The binder covered a surface made largely of loops, where exposed aromatic rings and prolines lay among acidic side chains, with helices at the margins. This surface belonged to a DUF1273 domain-containing protein from Anaeromassilibacillus, and the binder was a nanobody.

Target sequence: MRAGQKGHYKNCCFMGHRDAPDGLYPLLRKEVERHILQCGVNRFFVGTYGNFDRMAASVLGEIKARYPHIRFYQMLAYPPEQEWMELPPGCERAVYPKKLARVPEKAAIPVLNRMVVDASDYVIAYVYRVSNGAYQTWKYARLREQRGLLCINNLAEF

Starting nanobody: EVQLVESGGGLVQAGESLRLSCAASGSTEGIIFVGWYRQPPGKQREGVAAIMIYGWASYAESVKGRFAISKANAKNTVYLQMNSLRPEDTAVYYCKVRRGRRRYWGQGTQVTVSS

A model of the two together, with the target as the first chain:
Amino acid sequence: MRAGQKGHYKNCCFMGHRDAPDGLYPLLRKEVERHILQCGVNRFFVGTYGNFDRMAASVLGEIKARYPHIRFYQMLAYPPEQEWMELPPGCERAVYPKKLARVPEKAAIPVLNRMVVDASDYVIAYVYRVSNGAYQTWKYARLREQRGLLCINNLAEF
Amino acid sequence: EVQLVESGGGLVQAGESLRLSCAASGSTEGIIFVGWYRQPPGKQREGVAAIMIYGWASYAESVKGRFAISKANAKNTVYLQMNSLRPEDTAVYYCKVRRGRRRYWGQGTQVTVSS
């Protein structure tokens, strides 16, 4: 495997309930670090629509000081506000996939989540209850895992 | 449809503080962005501070360290705390929200800072 020369990346994304507790931060940091060291993850995709996503971005910004080779990107379901240039510390850039402009507004977040899962080798999750949005994306990711296409680490139990 | 009402503006002396409020009503479920903007006399409207629904606050360079944006989730209200005010902060202040791809503006509140 030749890293970097041909754009060969090991990608990880995050999937968690919007109300994930702040106390999860140390466990999330430990699991992000494990994925870097033991799984070779070097690229992360982070959402913007829940506290789990917020914590993930904060963890990545902090941990990038120790692992400067990692990159992470903020994934947007809606167009960014052009007047606001600030990203989470350490974030490479915000990404708004243009095909989402043709998707009905209510479906934009689920469609983005599926695109991100499709691009990922690993998922760090915090899903413990049935809910329409997070649970539907969770089920989709589980089907891909069953086919050997990605590996999920859920920090919670149903 | 979202309705926004700004309040808390007024006349203050340089060095004083003021807190602006933006109360949202109507179809407020799904708001993903709240920002404060200002229009100084004779100038274009400019961004002041913004917060995403679950995350990061951002500030214009001219107000960093002096202004703080916050929200009270239970009240559908966003605040702008303005400390160490200067005459150049004089402007009409507007709040803006985004719900999905749509943008809504308040009618504005006047802030005047005298020396």
């Amino acid at each position: 495997m030749r890293a970097g020369q041909k754009g060969h990346y090991k990608n990880c994304c995050f999937m968690g309930h919007r109300d994930a507790p702040d106390g999860l931060y140390p466990l999330l940091r430990k699991e992000v670090e494990r994925h870097i060291l033991q799984c070779g993850v070097n690229r992360f995709f982070v959402g913007t629509y829940g506290n789990f996503d917020r914590m993930a971005a904060s963890v990545l910004g902090e941990i990038k000081a120790r692992y400067p080779h990692i990159r992470f990107y903020q994934m947007l379901a809606y167009p960014p506000e052009q007047e606001w240039m600030e990203l989470p510390p350490g974030c490479e850039r915000a990404v708004y996939p243009k095909k989402l402009a043709r998707v009905p507004e209510k479906a934009a977040i689920p469609v983005l989540n599926r695109m991100v899962v499709d691009a990922s080798d690993y998922v760090i999750a915090y899903v413990y209850r049935v809910s329409n949005g997070a649970y539907q994306t969770w089920k989709y990711a589980r089907l891909r895992e069953q086919r050997g296409l990605l590996c999920i680490n859920n920090l919670a139990e149903f | 449809e979202v309705q926004l009402v700004e309040s808390g503006g007024g006349l203050v002396q340089a060095g004083e503080s003021l807190r602006l409020s933006c109360a949202a009503s109507g179809s407020t479920e799904g708001i993903i962005f709240v920002g404060w903007y200002r229009q100084p006399p004779g100038k274009q409207r400019e961004g002041v501070a913004a917060i995403m629904i679950y995350g990061w606050a951002s500030y214009a360079e001219s107000v960093k360290g002096r202004f703080a944006i916050s929200k009270a989730n239970a009240k559908n209200t966003v605040y702008l705390q303005m400390n160490s005010l200067r005459p150049e902060d004089t402007a009409v202040y507007y709040c803006k929200v985004r719900r999905g791809r749509r943008r809504y503006w308040g009618q504005g509140t006047q802030v005047t800072v005298s020396s």

Every structure and outcome here was a computed view of the interface, never a laboratory measurement. Residues were numbered sequentially along each chain, without an antibody numbering scheme. Each mutant was compared with the parent sequence, meaning the best design up to that point.

## Mutant 1: R98K and R101L

In the binder's CDR3, R98 formed a salt bridge with target E81 and hydrogen-bonded to the P79 backbone. Binder R101 lay against target P79 and E105 and bonded to the backbone of V103. The mutant was predicted to bind worse and was dropped. It had no reliable pose, though leucine's inability to donate side-chain hydrogen bonds offered one possible cause.

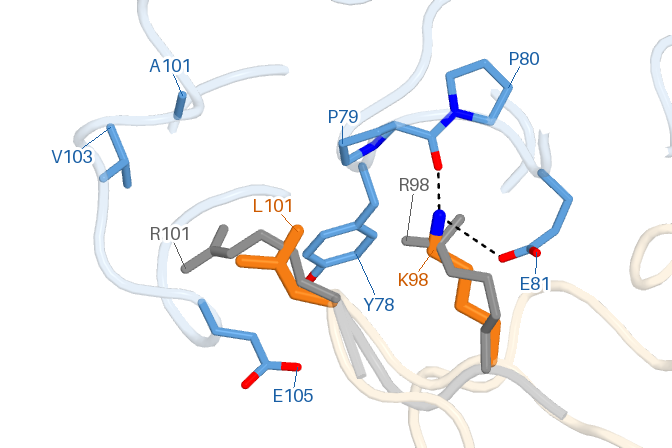
R101L and R98K near target P79, E81, V103 and E105, with old side chains gray, new ones orange and target residues blue. These views use one predicted model apiece and draw its polar contacts as dashes; some don't hold up in repeat predictions, and the text doesn't count them.

## Mutant 2: I32V and I53V

Binder I32, in CDR1, rested on target Y49 and Y78, while I53, in CDR2, grazed target T48 and Y49. Carrying both swaps, the binder was expected to bind like the parent sequence, which stayed. V32 kept no steady contact and V53 settled against target T48, so a small loss and gain may have cancelled.

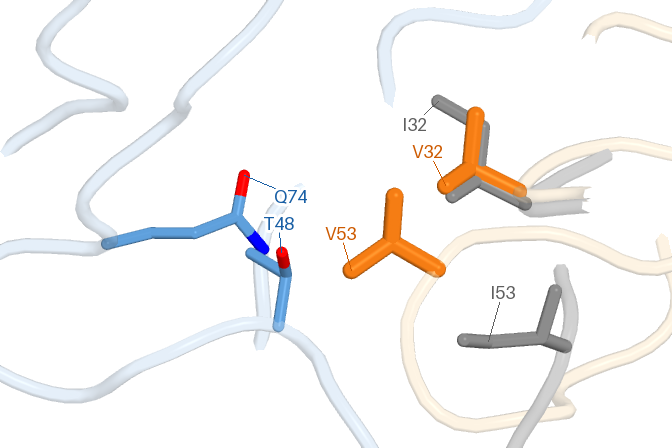
I53V and I32V with target T48 and Q74, the old binder overlaid on the new pose.

## Mutant 3: R98H and R101K

These swaps replaced the binder arginines that engaged target E81 and V103. The predicted outlook was neutral, and the parent sequence was retained. H98 hydrogen-bonded to target E81, while K101 bonded to the backbone of target L100, A101 and V103. Lysine apparently preserved what arginine had offered, a long, positive donor able to reach backbone carbonyls.

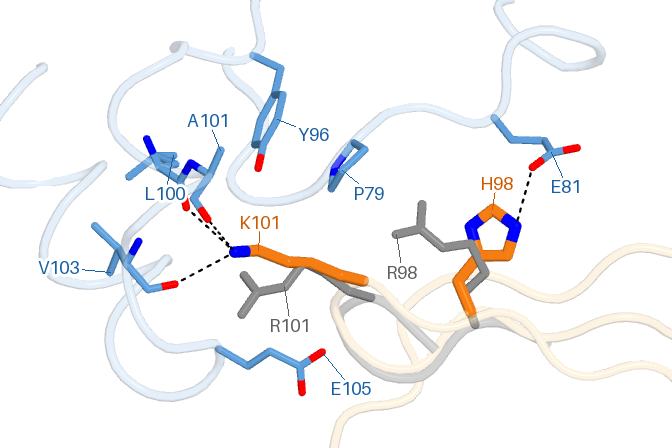
R101K and R98H with target E81, L100, A101 and V103.

## Mutant 4: I32H and G100M

Binder I32 touched target Y49 and Y78, and G100, in CDR3, only brushed target Y78 and E105. According to the structural model, binding increased, and this mutant became the parent sequence. H32 retained only target Y78, whereas M100 lay across Y78, E105 and K106. Methionine plausibly covered surface that glycine had left bare, although neither swap was tested alone.

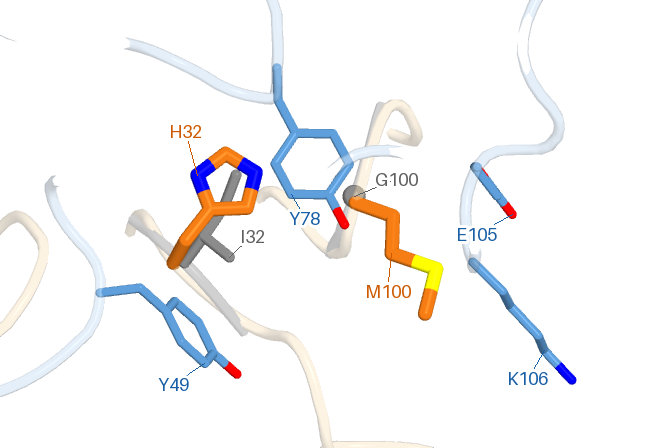
G100M and I32H with target Y49, Y78, E105 and K106.

## Mutant 5: F33Y, W56E and S58P

Binder F33, in CDR1, sat against target E81 and W84. In CDR2, W56 covered target P88 and P89, and S58 touched target W84 and hydrogen-bonded to E86. The prediction was a large loss in affinity, and the swaps were discarded. No dependable pose emerged. An added hydroxyl, a negative charge near an acidic loop and a backbone-restricting proline were all plausible culprits.

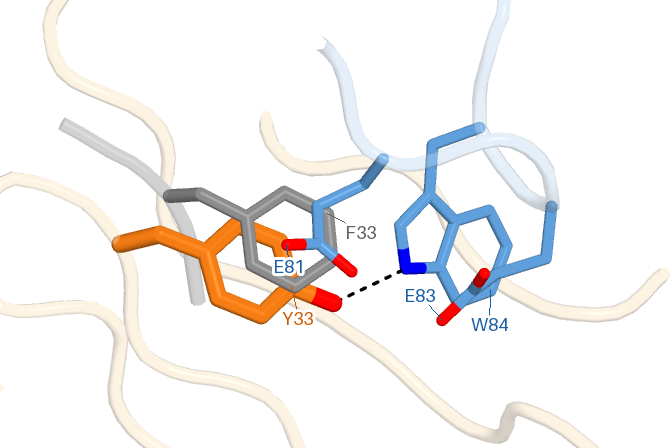
F33Y with target E81, E83 and W84.

## Mutant 6: F33Y, Y54K and Y59H

Binder F33 contacted target E81 and W84. In CDR2, Y54 hydrogen-bonded to target R18 and touched G50, while Y59 skimmed target W84. The swaps pushed predicted binding sharply downward and were rejected. Again the pose was uncertain. F33Y was common to this mutant and the previous one, suggesting, without proving, that the site had little tolerance for a hydroxyl.

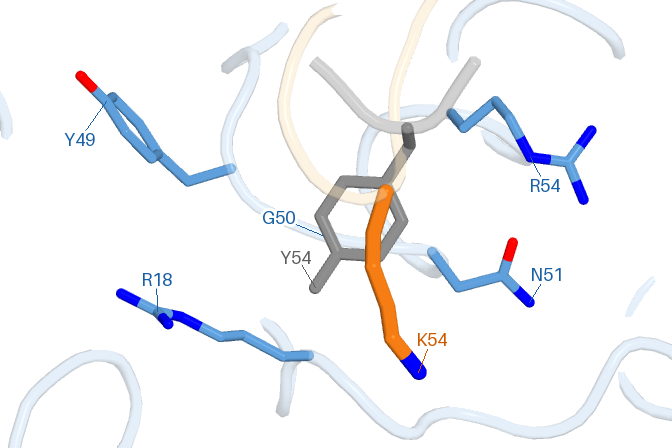
Y54K with target R18, Y49, G50 and R54.

## Mutant 7: I53L, Y54F and R101N

Binder I53 leaned on target T48 and Y49, Y54 bonded to target R18, and R101 bonded to the backbone of target L100 and V103. This mutant was predicted to bind worse and was set aside. L53 kept target T48, and F54 spread over several target residues, including D53, R54 and P88. N101 made only glancing contacts, probably because asparagine was too short to reach the carbonyls.

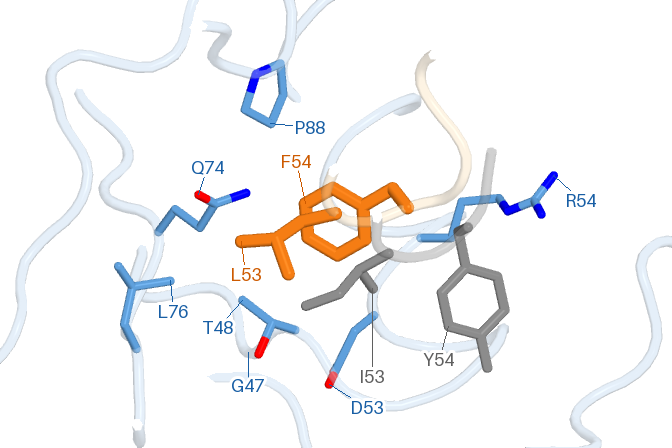
Y54F and I53L with target T48, D53, R54 and P88, the old binder overlaid on the new pose.

## Mutant 8: G30L and Y54G

Binder G30, in CDR1, had no stable partner, whereas Y54 engaged target R18 and G50. With these swaps, modelled binding matched that of the parent sequence, which stayed. L30 brushed target Y78 and I109, and G54 grazed target T48 and R54. Losing a whole ring without evident cost suggested that the tyrosine was dispensable.

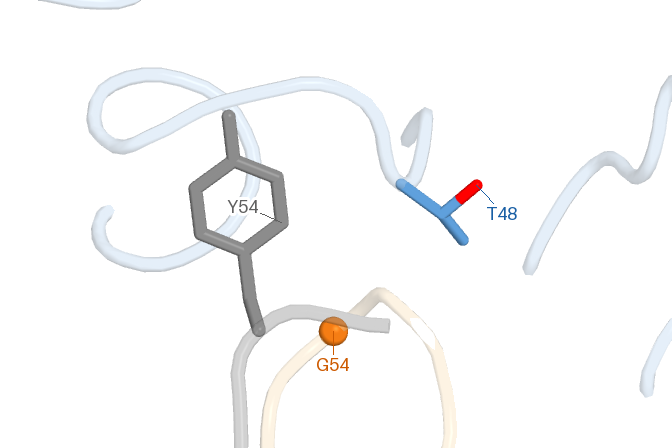
Y54G with target T48, the old binder overlaid on the new pose.

## Mutant 9: G30L, M52L and S58T

Binder G30 was still unengaged. M52, in CDR2, rested on target W84, and S58 contacted target W84 and E86. The computed outlook was positive, and all three swaps were carried forward. L30 again skimmed target Y78 and I109, L52 met target E86, and T58 lay against W84 without serine's hydrogen bond. Binder Y54 and R98 gained bonds to the target backbone, while R103 lost its salt bridge to target E81. A subtle reseating may have helped, but no single swap could be credited.

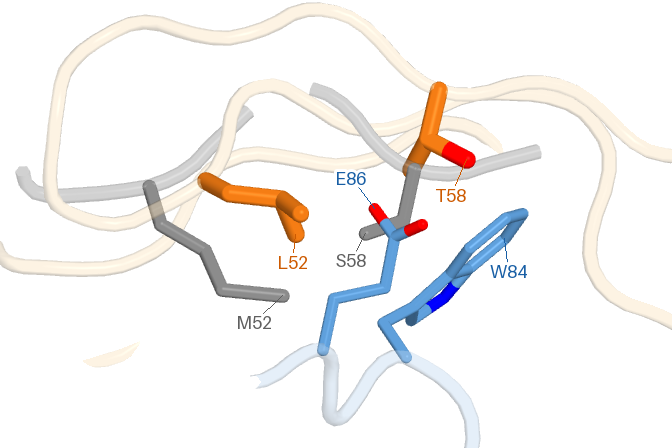
S58T and M52L with target W84 and E86.

## Mutant 10: Y54M and R98H

Binder Y54 now bonded to the backbone of target G47 and touched T48, D53, R54 and A57. Binder R98 paired with target E81 and bonded to the P80 backbone. The model left binding essentially unaffected, so neither swap was kept. M54 retained target T48 and R54, and H98 hydrogen-bonded to target E81. Binder R103 regained its salt bridge to that glutamate, perhaps compensating for the missing arginine.

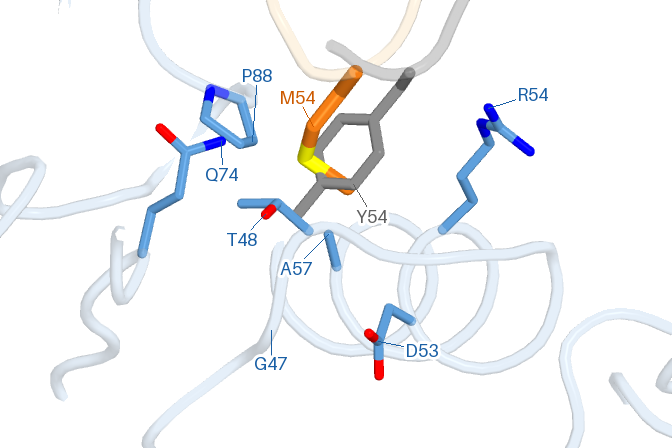
Y54M with target G47, T48, D53 and R54.

## Mutant 11: H32Y and Y54L

Binder H32 lay on target Y78, and Y54 occupied the patch around target G47 and T48. The prediction was a loss in affinity, and the parent sequence stood. Y32 kept target Y78 and added a bond to the P79 backbone, while L54 touched target T48 and D53. Binder R98 lost its bond to target P80. These contacts did not clearly explain the decline.

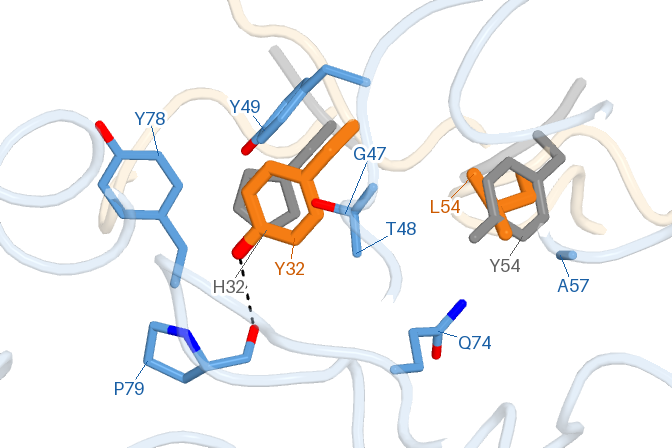
Y54L and H32Y with target G47, T48, Y78 and P79.

## Mutant 12: L52T, R98Y and M100K

Binder L52 touched target E86, R98 paired with target E81, and M100 spanned target Y78, E105 and K106. The swaps drove computed binding steeply downward and were abandoned. No trustworthy pose was found. One possibility was that lysine put an unwelcome positive charge beside target K106, though either other swap could have contributed.

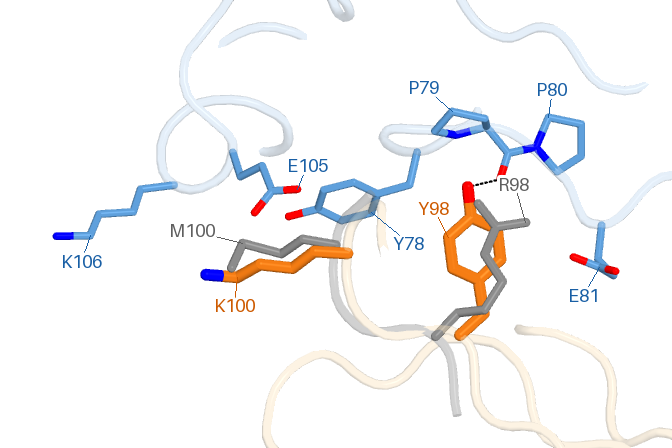
M100K and R98Y with target Y78, E81, E105 and K106.

## Mutant 13: I53P and W56I

Binder I53 rested on target T48, and W56 on target P88. This mutant was predicted to bind better and became the parent sequence. P53 kept target T48, I56 reached both E86 and P88, and binder Y54 gained target Q74 and P88. Proline may have stiffened CDR2 while the smaller isoleucine let it sit closer, but their effects were not separated.

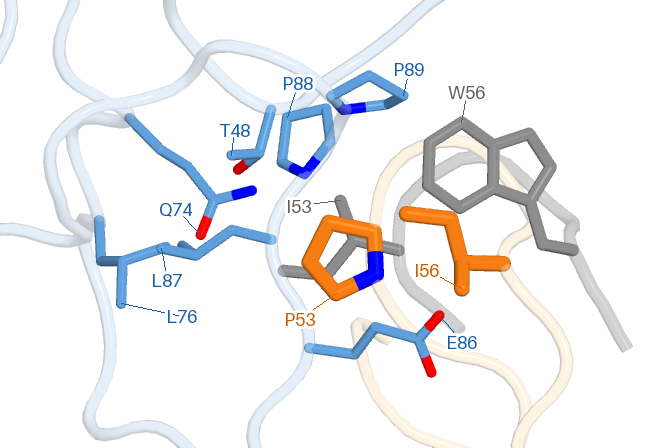
W56I and I53P with target T48, E86 and P88.

## Mutant 14: M100K and R101W

Binder M100 covered target Y78, E105 and K106, while R101 bonded to the backbone of target L100 and V103. Carrying these swaps, the binder was expected to bind far worse, and they were not kept. K100 lost target K106, consistent with charge repulsion. W101 spread widely, reaching target Y96, but lacked arginine's side-chain hydrogen bonds, for which broader contact seemed a poor substitute.

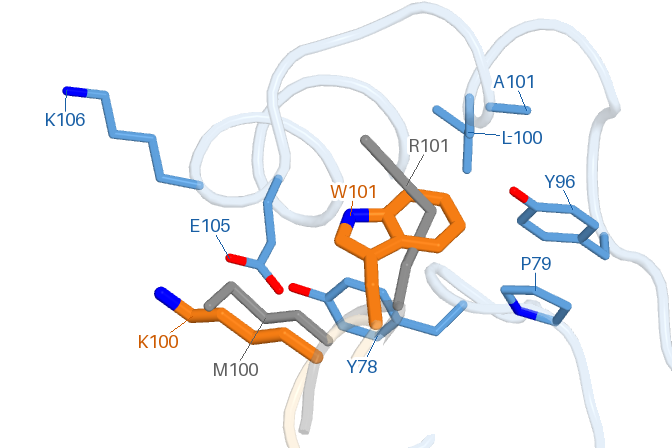
R101W and M100K with target Y78, Y96, L100, E105 and K106.

## Mutant 15: Y54G and R98A

Binder Y54 filled a broad patch including target G47, T48, Q74 and P88, and R98 formed its salt bridge with target E81. The predicted outlook was positive, and both swaps entered the parent sequence. G54 and A98 made only faint contacts. However, binder P53 gained a backbone hydrogen bond to target Q74 and contact with L76, and I56 reached target L87. Removing bulk may have let the reshaped CDR2 settle, which could explain why Y54G had accompanied no gain earlier, although its partner swap also differed.

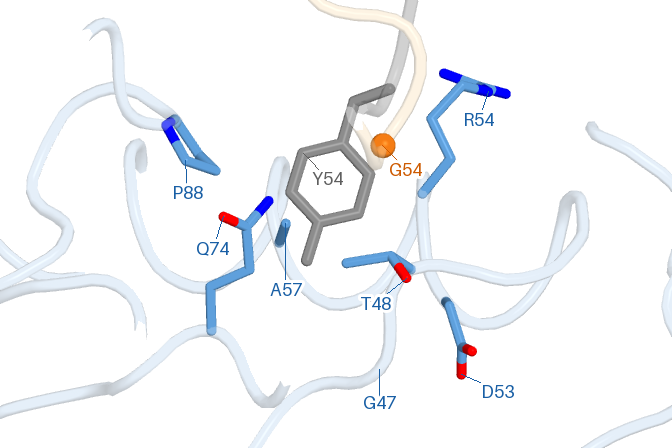
Y54G with target G47, T48, Q74 and P88.

## Mutant 16: F33Q and R101H

Binder F33 lay against target E81 and W84, and R101 still held the backbone of target L100 and V103. According to the model, binding decreased greatly, and the parent sequence remained. Q33 lost target W84. H101 touched target Y78, P79 and E105 but lost the bonds to L100 and V103. Either loss could have mattered.

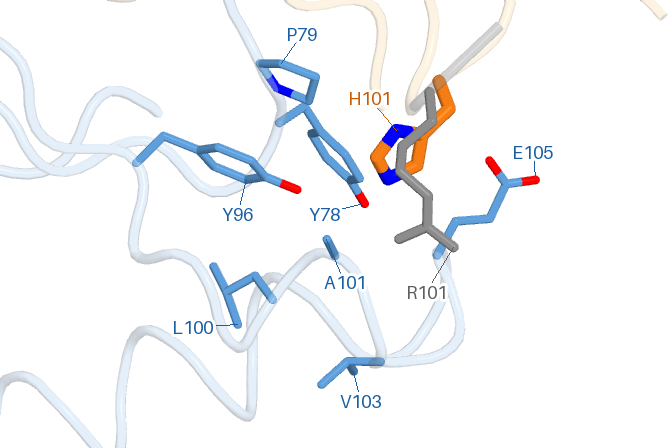
R101H with target Y78, P79, L100, V103 and E105.

## What the target favored

Mutant 15 was the best overall, with a confidently modelled interface and far better predicted binding than the starting nanobody. It carried G30L, I32H, M52L, I53P, Y54G, W56I, S58T, R98A and G100M.

Final sequence: EVQLVESGGGLVQAGESLRLSCAASGSTELIHFVGWYRQPPGKQREGVAAILPGGIATYAESVKGRFAISKANAKNTVYLQMNSLRPEDTAVYYCKVARMRRRYWGQGTQVTVSS

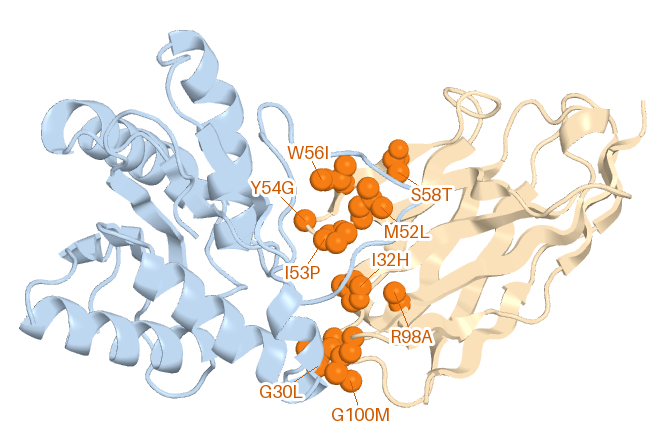
The final complex, with the target pale blue, the binder pale orange and side chains differing from the start as orange spheres.

The predictions favored a largely nonpolar cradle for target W84, built from binder F33, A50, L52 and T58, with a hydrogen bond from framework Y37. They favored positive side chains facing the target's glutamates: binder K96 paired with E81 and E83, R103 with E81, and R102 with E105. Binder position 101 suited a long, positive donor, arginine or lysine, aimed at the backbone around target V103. Binder H32 and M100 covered target Y78, while compact CDR2 residues, P53, G54 and I56, accompanied a close fit along target Q74, L76 and E86 to P88. Large side chains at binder positions 54 and 98 appeared unnecessary.

The predictions argued against replacing binder F33 with tyrosine or glutamine, placing lysine at 100, or putting leucine, asparagine, histidine or tryptophan at 101. Because every mutant combined swaps, these preferences remained inferences from recurring patterns.